# Designing a nanobody against a plasmid stabilization system protein

The surface covered by the binder combines an N-terminal strand, helical segments and a short loop, with hydrophobic side chains lying among polar and positively charged ones. It belongs to a plasmid stabilization system protein from Candidatus Gottesmanbacteria. All structures and outcomes here are model predictions, and experiments might show different effects on binding.

Target sequence: MFRIVLRNNAKKFLQKLSRDQYLRFSTALHKLSVDPTGGDVKKLRGDLPGAYRLRVGKWRVLFIRKDDERCIDIITIEKRGDIY

Starting nanobody: EVQLLESGGGLVQPGGSLRLSCAASGRTSSINEMGWFRQAPGKGREFVATIDLRNDFTYYGDSVKGRFTISRDNSKNTAYLQMNSLRAEDTAVYYCAATGPGVPFNITPEDFAYWGQGTQVTVSS

A model of the two together, with the target as the first chain:
Amino acid sequence: MFRIVLRNNAKKFLQKLSRDQYLRFSTALHKLSVDPTGGDVKKLRGDLPGAYRLRVGKWRVLFIRKDDERCIDIITIEKRGDIY
Amino acid sequence: EVQLLESGGGLVQPGGSLRLSCAASGRTSSINEMGWFRQAPGKGREFVATIDLRNDFTYYGDSVKGRFTISRDNSKNTAYLQMNSLRAEDTAVYYCAATGPGVPFNITPEDFAYWGQGTQVTVSS
Repeated sequence: MFRIVLRNNAKKFLQKLSRDQYLRFSTALHKLSVDPTGGDVKKLRGDLPGAYRLRVGKWRVLFIRKDDERCIDIITIEKRGDIY
Repeated sequence: EVQLLESGGGLVQPGGSLRLSCAASGRTSSINEMGWFRQAPGKGREFVATIDLRNDFTYYGDSVKGRFTISRDNSKNTAYLQMNSLRAEDTAVYYCAATGPGVPFNITPEDFAYWGQGTQVTVSS
């Protein structure tokens, strides 16, 4: 299993969620921890090596996969279309 | 194996405060998350609060946000629930719970491997 680490913006996002939405993200992150390729995951092109995004509904979860440490570092959670 | 022991329950007036403690013993290095659930008579277990022991990430049930605070001591063997502005609907048996290694951010009772025996909290005038 991969450990999940939350950066500050991801923590703030999750803390504001109602119970039903929190369960949705918790379920998605559990699946990611077990299999980091199994969900709606794509590797991101660009500046951050090892960066991926996981789609959860209208949101996307940006993370770095650190295979050496068996760690998934969640950078932020953002609404699709907020940036591009 | 992990054992959990709650303390601090009791009778309190509406608007009052109470602090619950949960001491973990046994293989405590294997637990990553501690939380609190409550069960009123005739109801299922309701999620109250959880804390990730590695990074202090906390999450609260909708009915207790702003009134309850979960915390832990530096040894990570004890979790606390500070309950302020108590209401009659907070009356319940409060259970401490813990997960093992792996899945974080749990709010469903089935995801918690270890449970205490519970401590009664009664809010009554």

Numbering is sequential along each chain and follows no antibody scheme. At the start, the binder's CDR2 places F57 against target L6, K11, L14, Q15 and Y22, with Y59 alongside. CDR3 rests F105 on target I4, L6, Y22 and L29, and I107 on R19, Y22 and L23. Each trial mutates the best design so far, the incumbent, and is compared with it.

Trial 1. Y59H in CDR2 with I107T in CDR3 is predicted to bind far worse. Binder Y59 lies against target Q15 and Y22 and hydrogen-bonds to the backbone of L17 and R19. The mutant docks differently, with H59 only grazing target M1 and H30 and T107 making no lasting contact. Smaller, more polar residues on both sides of target Y22 may be unable to hold the original pose.

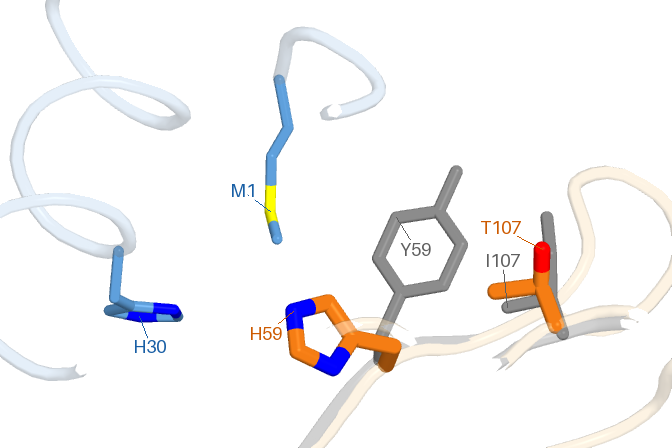
Y59H and I107T with target M1 and H30, the old binder overlaid on the new pose; old side chains are gray, new ones orange and target residues blue. These views use one predicted model apiece and draw its polar contacts as dashes; the description keeps to bonds found in a majority of the models.

Trial 2. R54I and Y59W in CDR2, with F105L and I107L in CDR3, are expected to reduce affinity greatly. No reliable pose emerges. Removing binder R54 should relieve repulsion from target R3, but the other mutations discard a hydrogen-bonding hydroxyl and reshape the hydrophobic contacts around target Y22. Their effects cannot be separated.

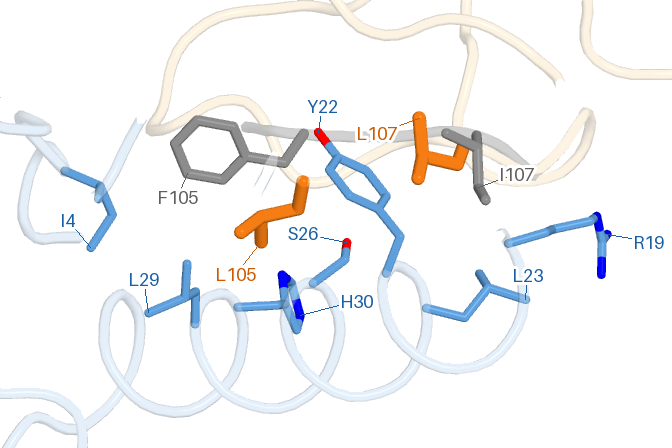
F105L and I107L overlaid on the earlier pose, with target I4, Y22, L23 and L29.

Trial 3. The combination of Y59R, P104I, F105R and N106S underperforms badly in silico. The model cannot place this binder with confidence. Binder P104 and N106 have little contact to lose, so the arginines are the likelier culprits: one brings charge to hydrophobic target I4, L6 and L29, and the other approaches positively charged R19.

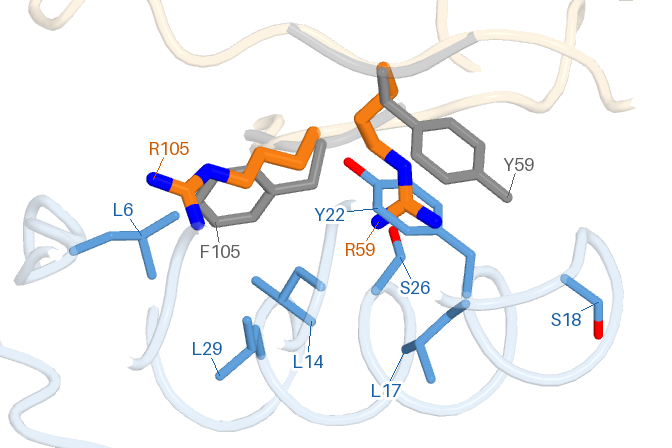
F105R and Y59R overlaid on the earlier pose, with target L6, L17, Y22 and L29.

Trial 4. With E33T in CDR1, predicted affinity increases, and this design becomes the incumbent. Neither glutamate nor threonine holds a steady contact with the target. Elsewhere, binder R54 now leans on target R3, and N55 gains packing against V5 and a hydrogen bond to the I4 backbone. Framework K65 loses its bond to the target L17 backbone. The benefit appears indirect, perhaps from seating CDR2 better along the strand.

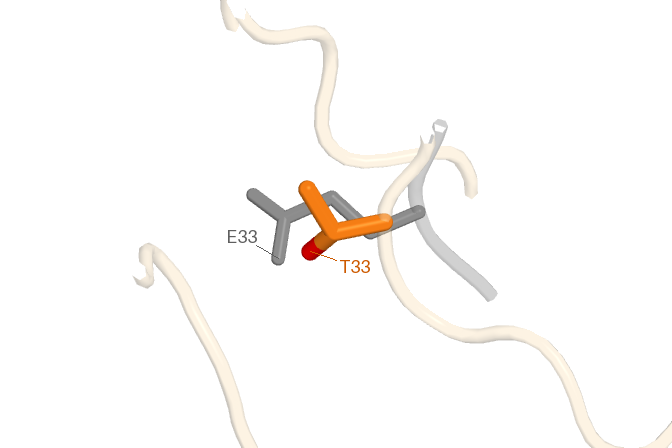
E33T, with no target residue near enough to draw.

Trial 5. N55E, Y59R, V103F and F105P together come out far behind in the prediction. No dependable pose remains. Binder N55 donates hydrogen bonds to the target backbone at I4 and L6, which a charged glutamate side chain cannot do. Proline removes F105's ring and backbone NH, and Y59's ring is also lost. Any of these could matter, as could the added bulk near target H30.

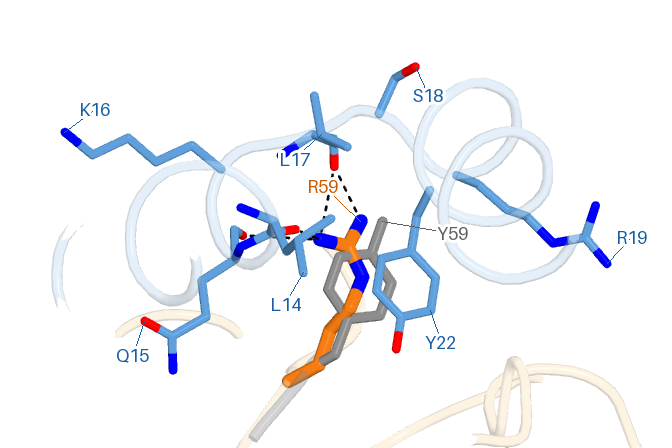
Y59R with target Q15, L17, R19 and Y22.

Trial 6. N106M with I107T in CDR3 is predicted to bind worse. Binder M106 reaches target H30, while T107 hydrogen-bonds to R19 and keeps touching Y22 but gives up isoleucine's contact with L23. Framework F47 also meets target R19, whereas binder Y59 loses Q15 and P104 loses H30. The new contacts seem not to repay the lost packing.

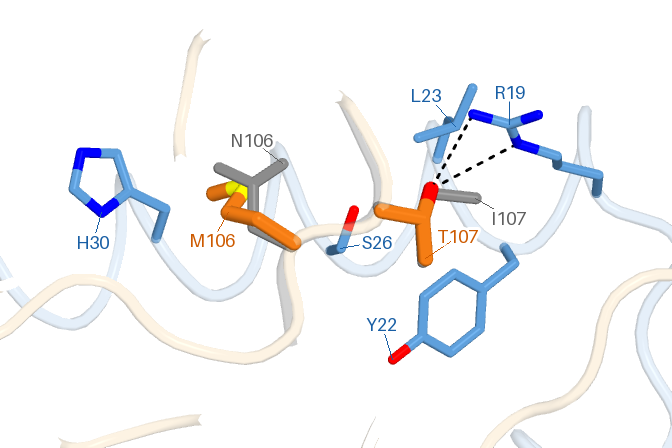
I107T and N106M with target R19, Y22, L23 and H30.

Trial 7. F57V in CDR2 sharply decreases predicted affinity. Phenylalanine spans target L6, K11, L14, Q15 and Y22, and with valine the model finds no convincing pose. This single mutation suggests that hydrophobicity is not enough here: the site seems to need the reach and broad face of the ring.

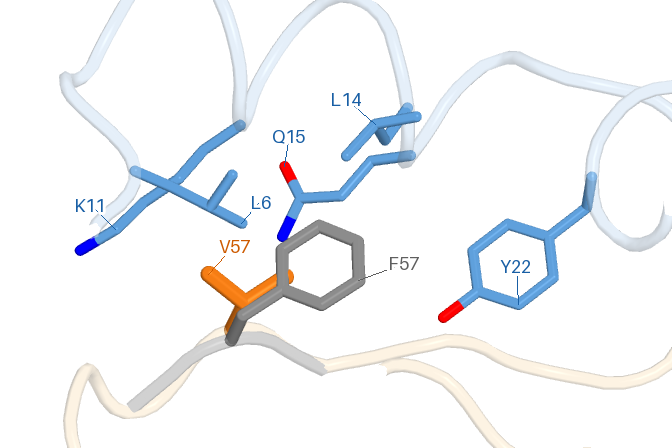
F57V overlaid on the earlier pose, with target L6, K11, L14, Q15 and Y22.

Trial 8. P104Q in CDR3 leaves predicted affinity about the same, so the incumbent stays. Proline rests against target H30, whereas glutamine contacts I4 and hydrogen-bonds to its backbone. One contact apparently substitutes for the other.

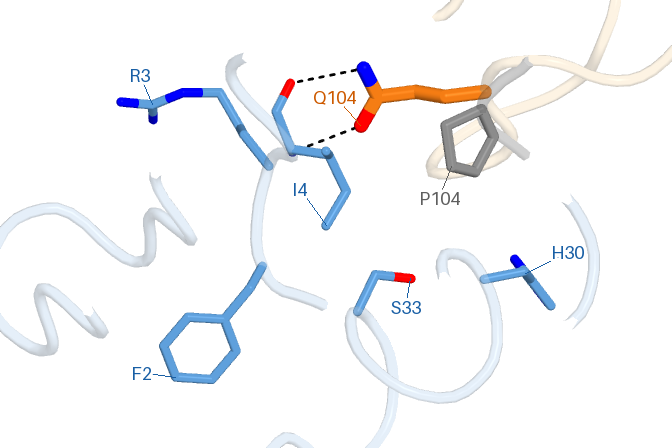
P104Q with target R3, I4 and H30.

Trial 9. P104Y with N106Q performs about level with the incumbent in silico and is not kept. Binder Y104 trades target H30 for R3 and I4, while Q106 only brushes S26 and H30. Position 104 evidently has room for a large side chain directed toward the strand.

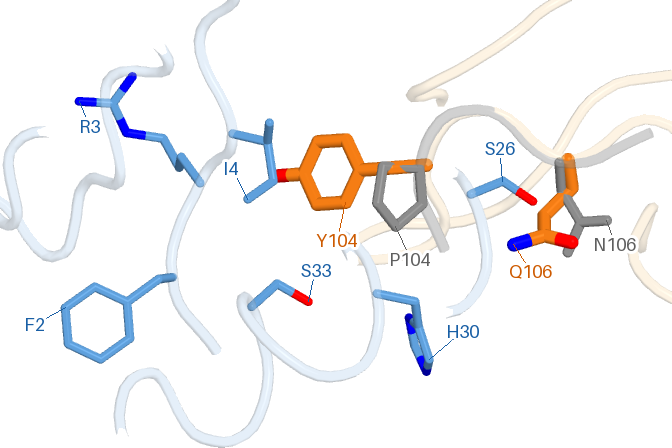
P104Y and N106Q with target R3, I4, S26 and H30.

Trial 10. E110P in CDR3 is expected to reduce affinity severely. Neither residue makes a stable target contact, yet the binder adopts a different pose. Direct contacts do not explain this; proline may restrict the backbone and distort the loop that presents binder F105 and I107.

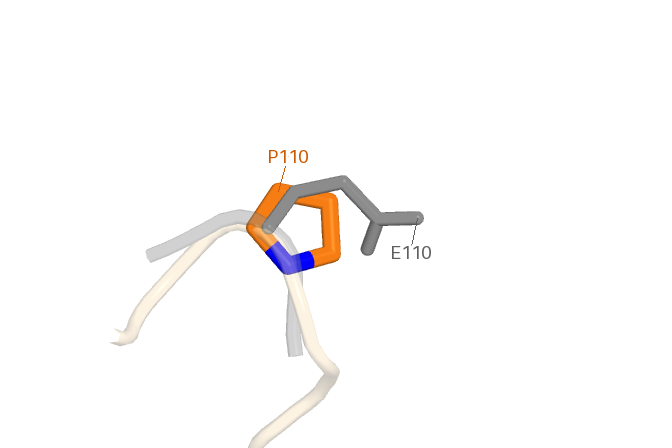
E110P, with the old binder overlaid on the new pose and no target residue near enough to draw.

Trial 11. F105I falls far behind in the prediction. Isoleucine keeps the backbone hydrogen bonds to target Y22 and S26, but packs against L14, Y22 and S26 instead of I4, L6 and L29. Although binder P104 picks up target I4, R54 and N55 lose the strand contacts gained in trial 4. The ring probably fills the space between strand and helix in a way that also helps position CDR2.

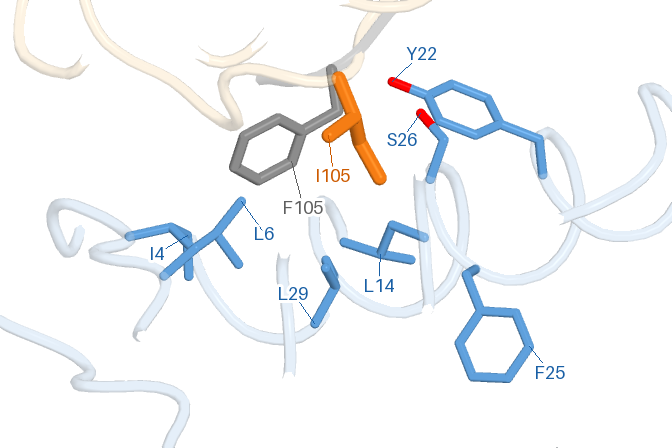
F105I with target I4, L6, L14, Y22, S26 and L29.

Trial 12. V103A in CDR3 underperforms in silico. Alanine sits against target H30, which valine only skims, but binder N55 loses its packing on target V5. The local contact does not explain the decline; valine may help support the loop arrangement.

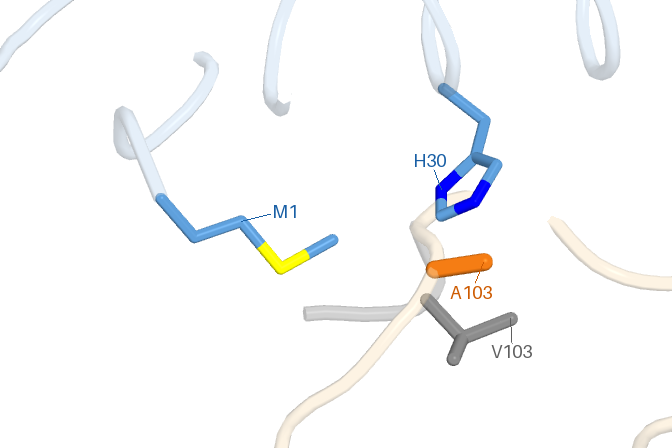
V103A with target M1 and H30.

Trial 13. R54E with T108L is expected to enhance affinity, and both mutations join the incumbent. In CDR2, binder E54 forms a salt bridge with target R3, replacing a pairing of like charges. In CDR3, L108 packs against target L23, which threonine scarcely reaches. Both changes suit their partners chemically, but neither is tested alone.

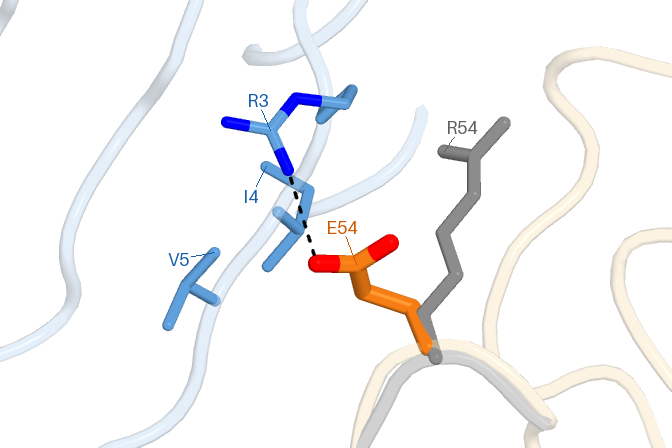
R54E with target R3, I4 and V5.

Trial 14. F57N with P104S is predicted to bind much worse. The model yields no trustworthy pose. Binder P104 contacts target S26 and H30, but this position has tolerated substitution before. Given trial 7, the likelier cause is replacing the F57 ring with a small polar amide beside target L6 and L14.

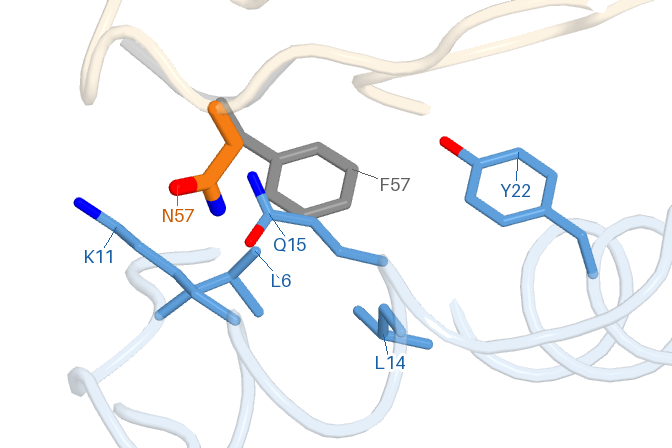
F57N overlaid on the earlier pose, with target L6, K11, L14, Q15 and Y22.

Trial 15. With I107P and L108I, predicted affinity decreases steeply. Binder I107 covers target Y22 and L23, and L108 adds to the L23 contact; the mutant has no well-defined pose. Both replacements are nonpolar but restrict the backbone more, so shape and loop geometry are the probable problems.

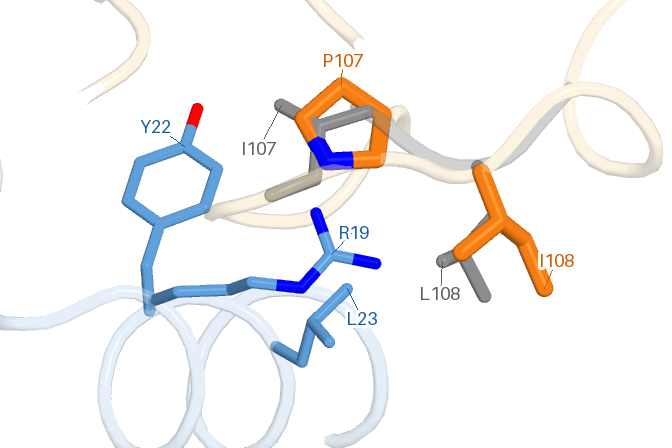
I107P and L108I overlaid on the earlier pose, with target R19, Y22 and L23.

Trial 16. Y59R with F105S comes out far behind in the prediction. The binder cannot be placed reliably. Serine is too small to cover target I4, L6 and L29, and arginine removes a second ring from beside Y22. Since F105I alone is very costly in the model, losing F105 could suffice, leaving the effect of Y59R uncertain.

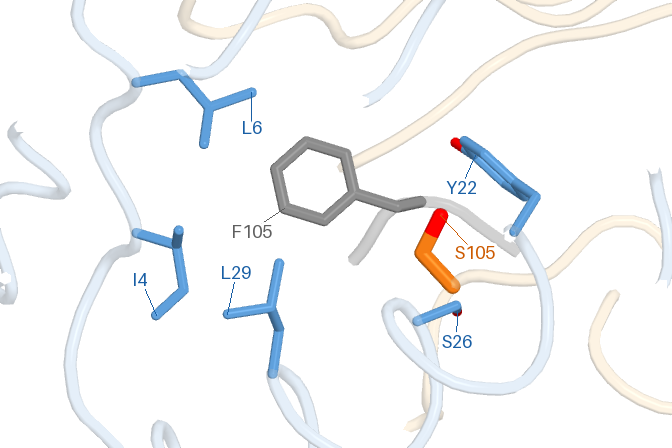
F105S overlaid on the earlier pose, with target I4, L6, Y22, S26 and L29.

Trial 17. T58S, P104Y, N106Q and D111Y together outperform the incumbent in silico and are kept. Binder S58 preserves the backbone hydrogen bond to target Q15. Y104 exchanges target S26 and H30 for R3 and I4, Q106 remains peripheral, and position 111 still has no persistent contact. P104Y with N106Q is neutral in trial 9, so the gain may come from the other mutations or from the background now containing E54 and L108. The contacts do not settle which.

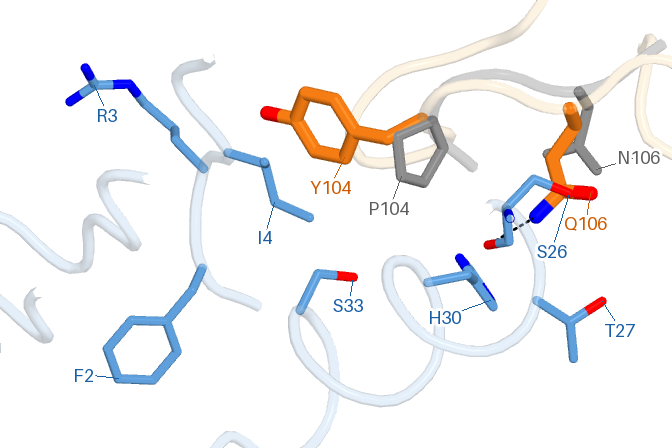
P104Y and N106Q with target R3, I4, S26 and H30.

The best design overall carries E33T, R54E, T58S, P104Y, N106Q, T108L and D111Y. It is predicted to bind far better than the starting nanobody, with a confidently modelled interface.

Final sequence: EVQLLESGGGLVQPGGSLRLSCAASGRTSSINTMGWFRQAPGKGREFVATIDLENDFSYYGDSVKGRFTISRDNSKNTAYLQMNSLRAEDTAVYYCAATGPGVYFQILPEYFAYWGQGTQVTVSS

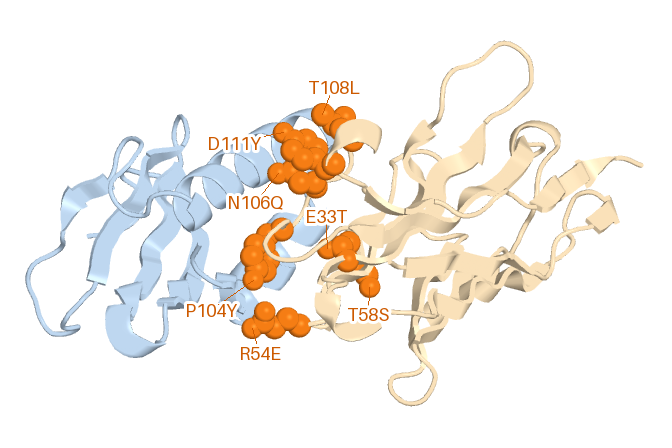
The whole final complex, with the target pale blue, the binder pale orange and side chains that differ from the start as orange spheres.

Against this target, the predictions favor phenylalanines at binder positions 57 and 105, the first covering target L6, L14 and Y22, the second I4, L6 and L29. Around them, the favored design uses N55 and Y59 to hydrogen-bond to the target backbone, an acidic residue at 54 opposite target R3, and I107 and L108 over target L23, although the evidence for these comes from combined mutations. Away from the contacts, threonine is favored over glutamate at binder position 33, while position 104 accepts proline, glutamine or tyrosine. The predictions argue against shrinking either phenylalanine, trimming V103, or introducing proline at 110. They also caution, less directly, against replacing Y59 or I107 and against new prolines elsewhere in CDR3.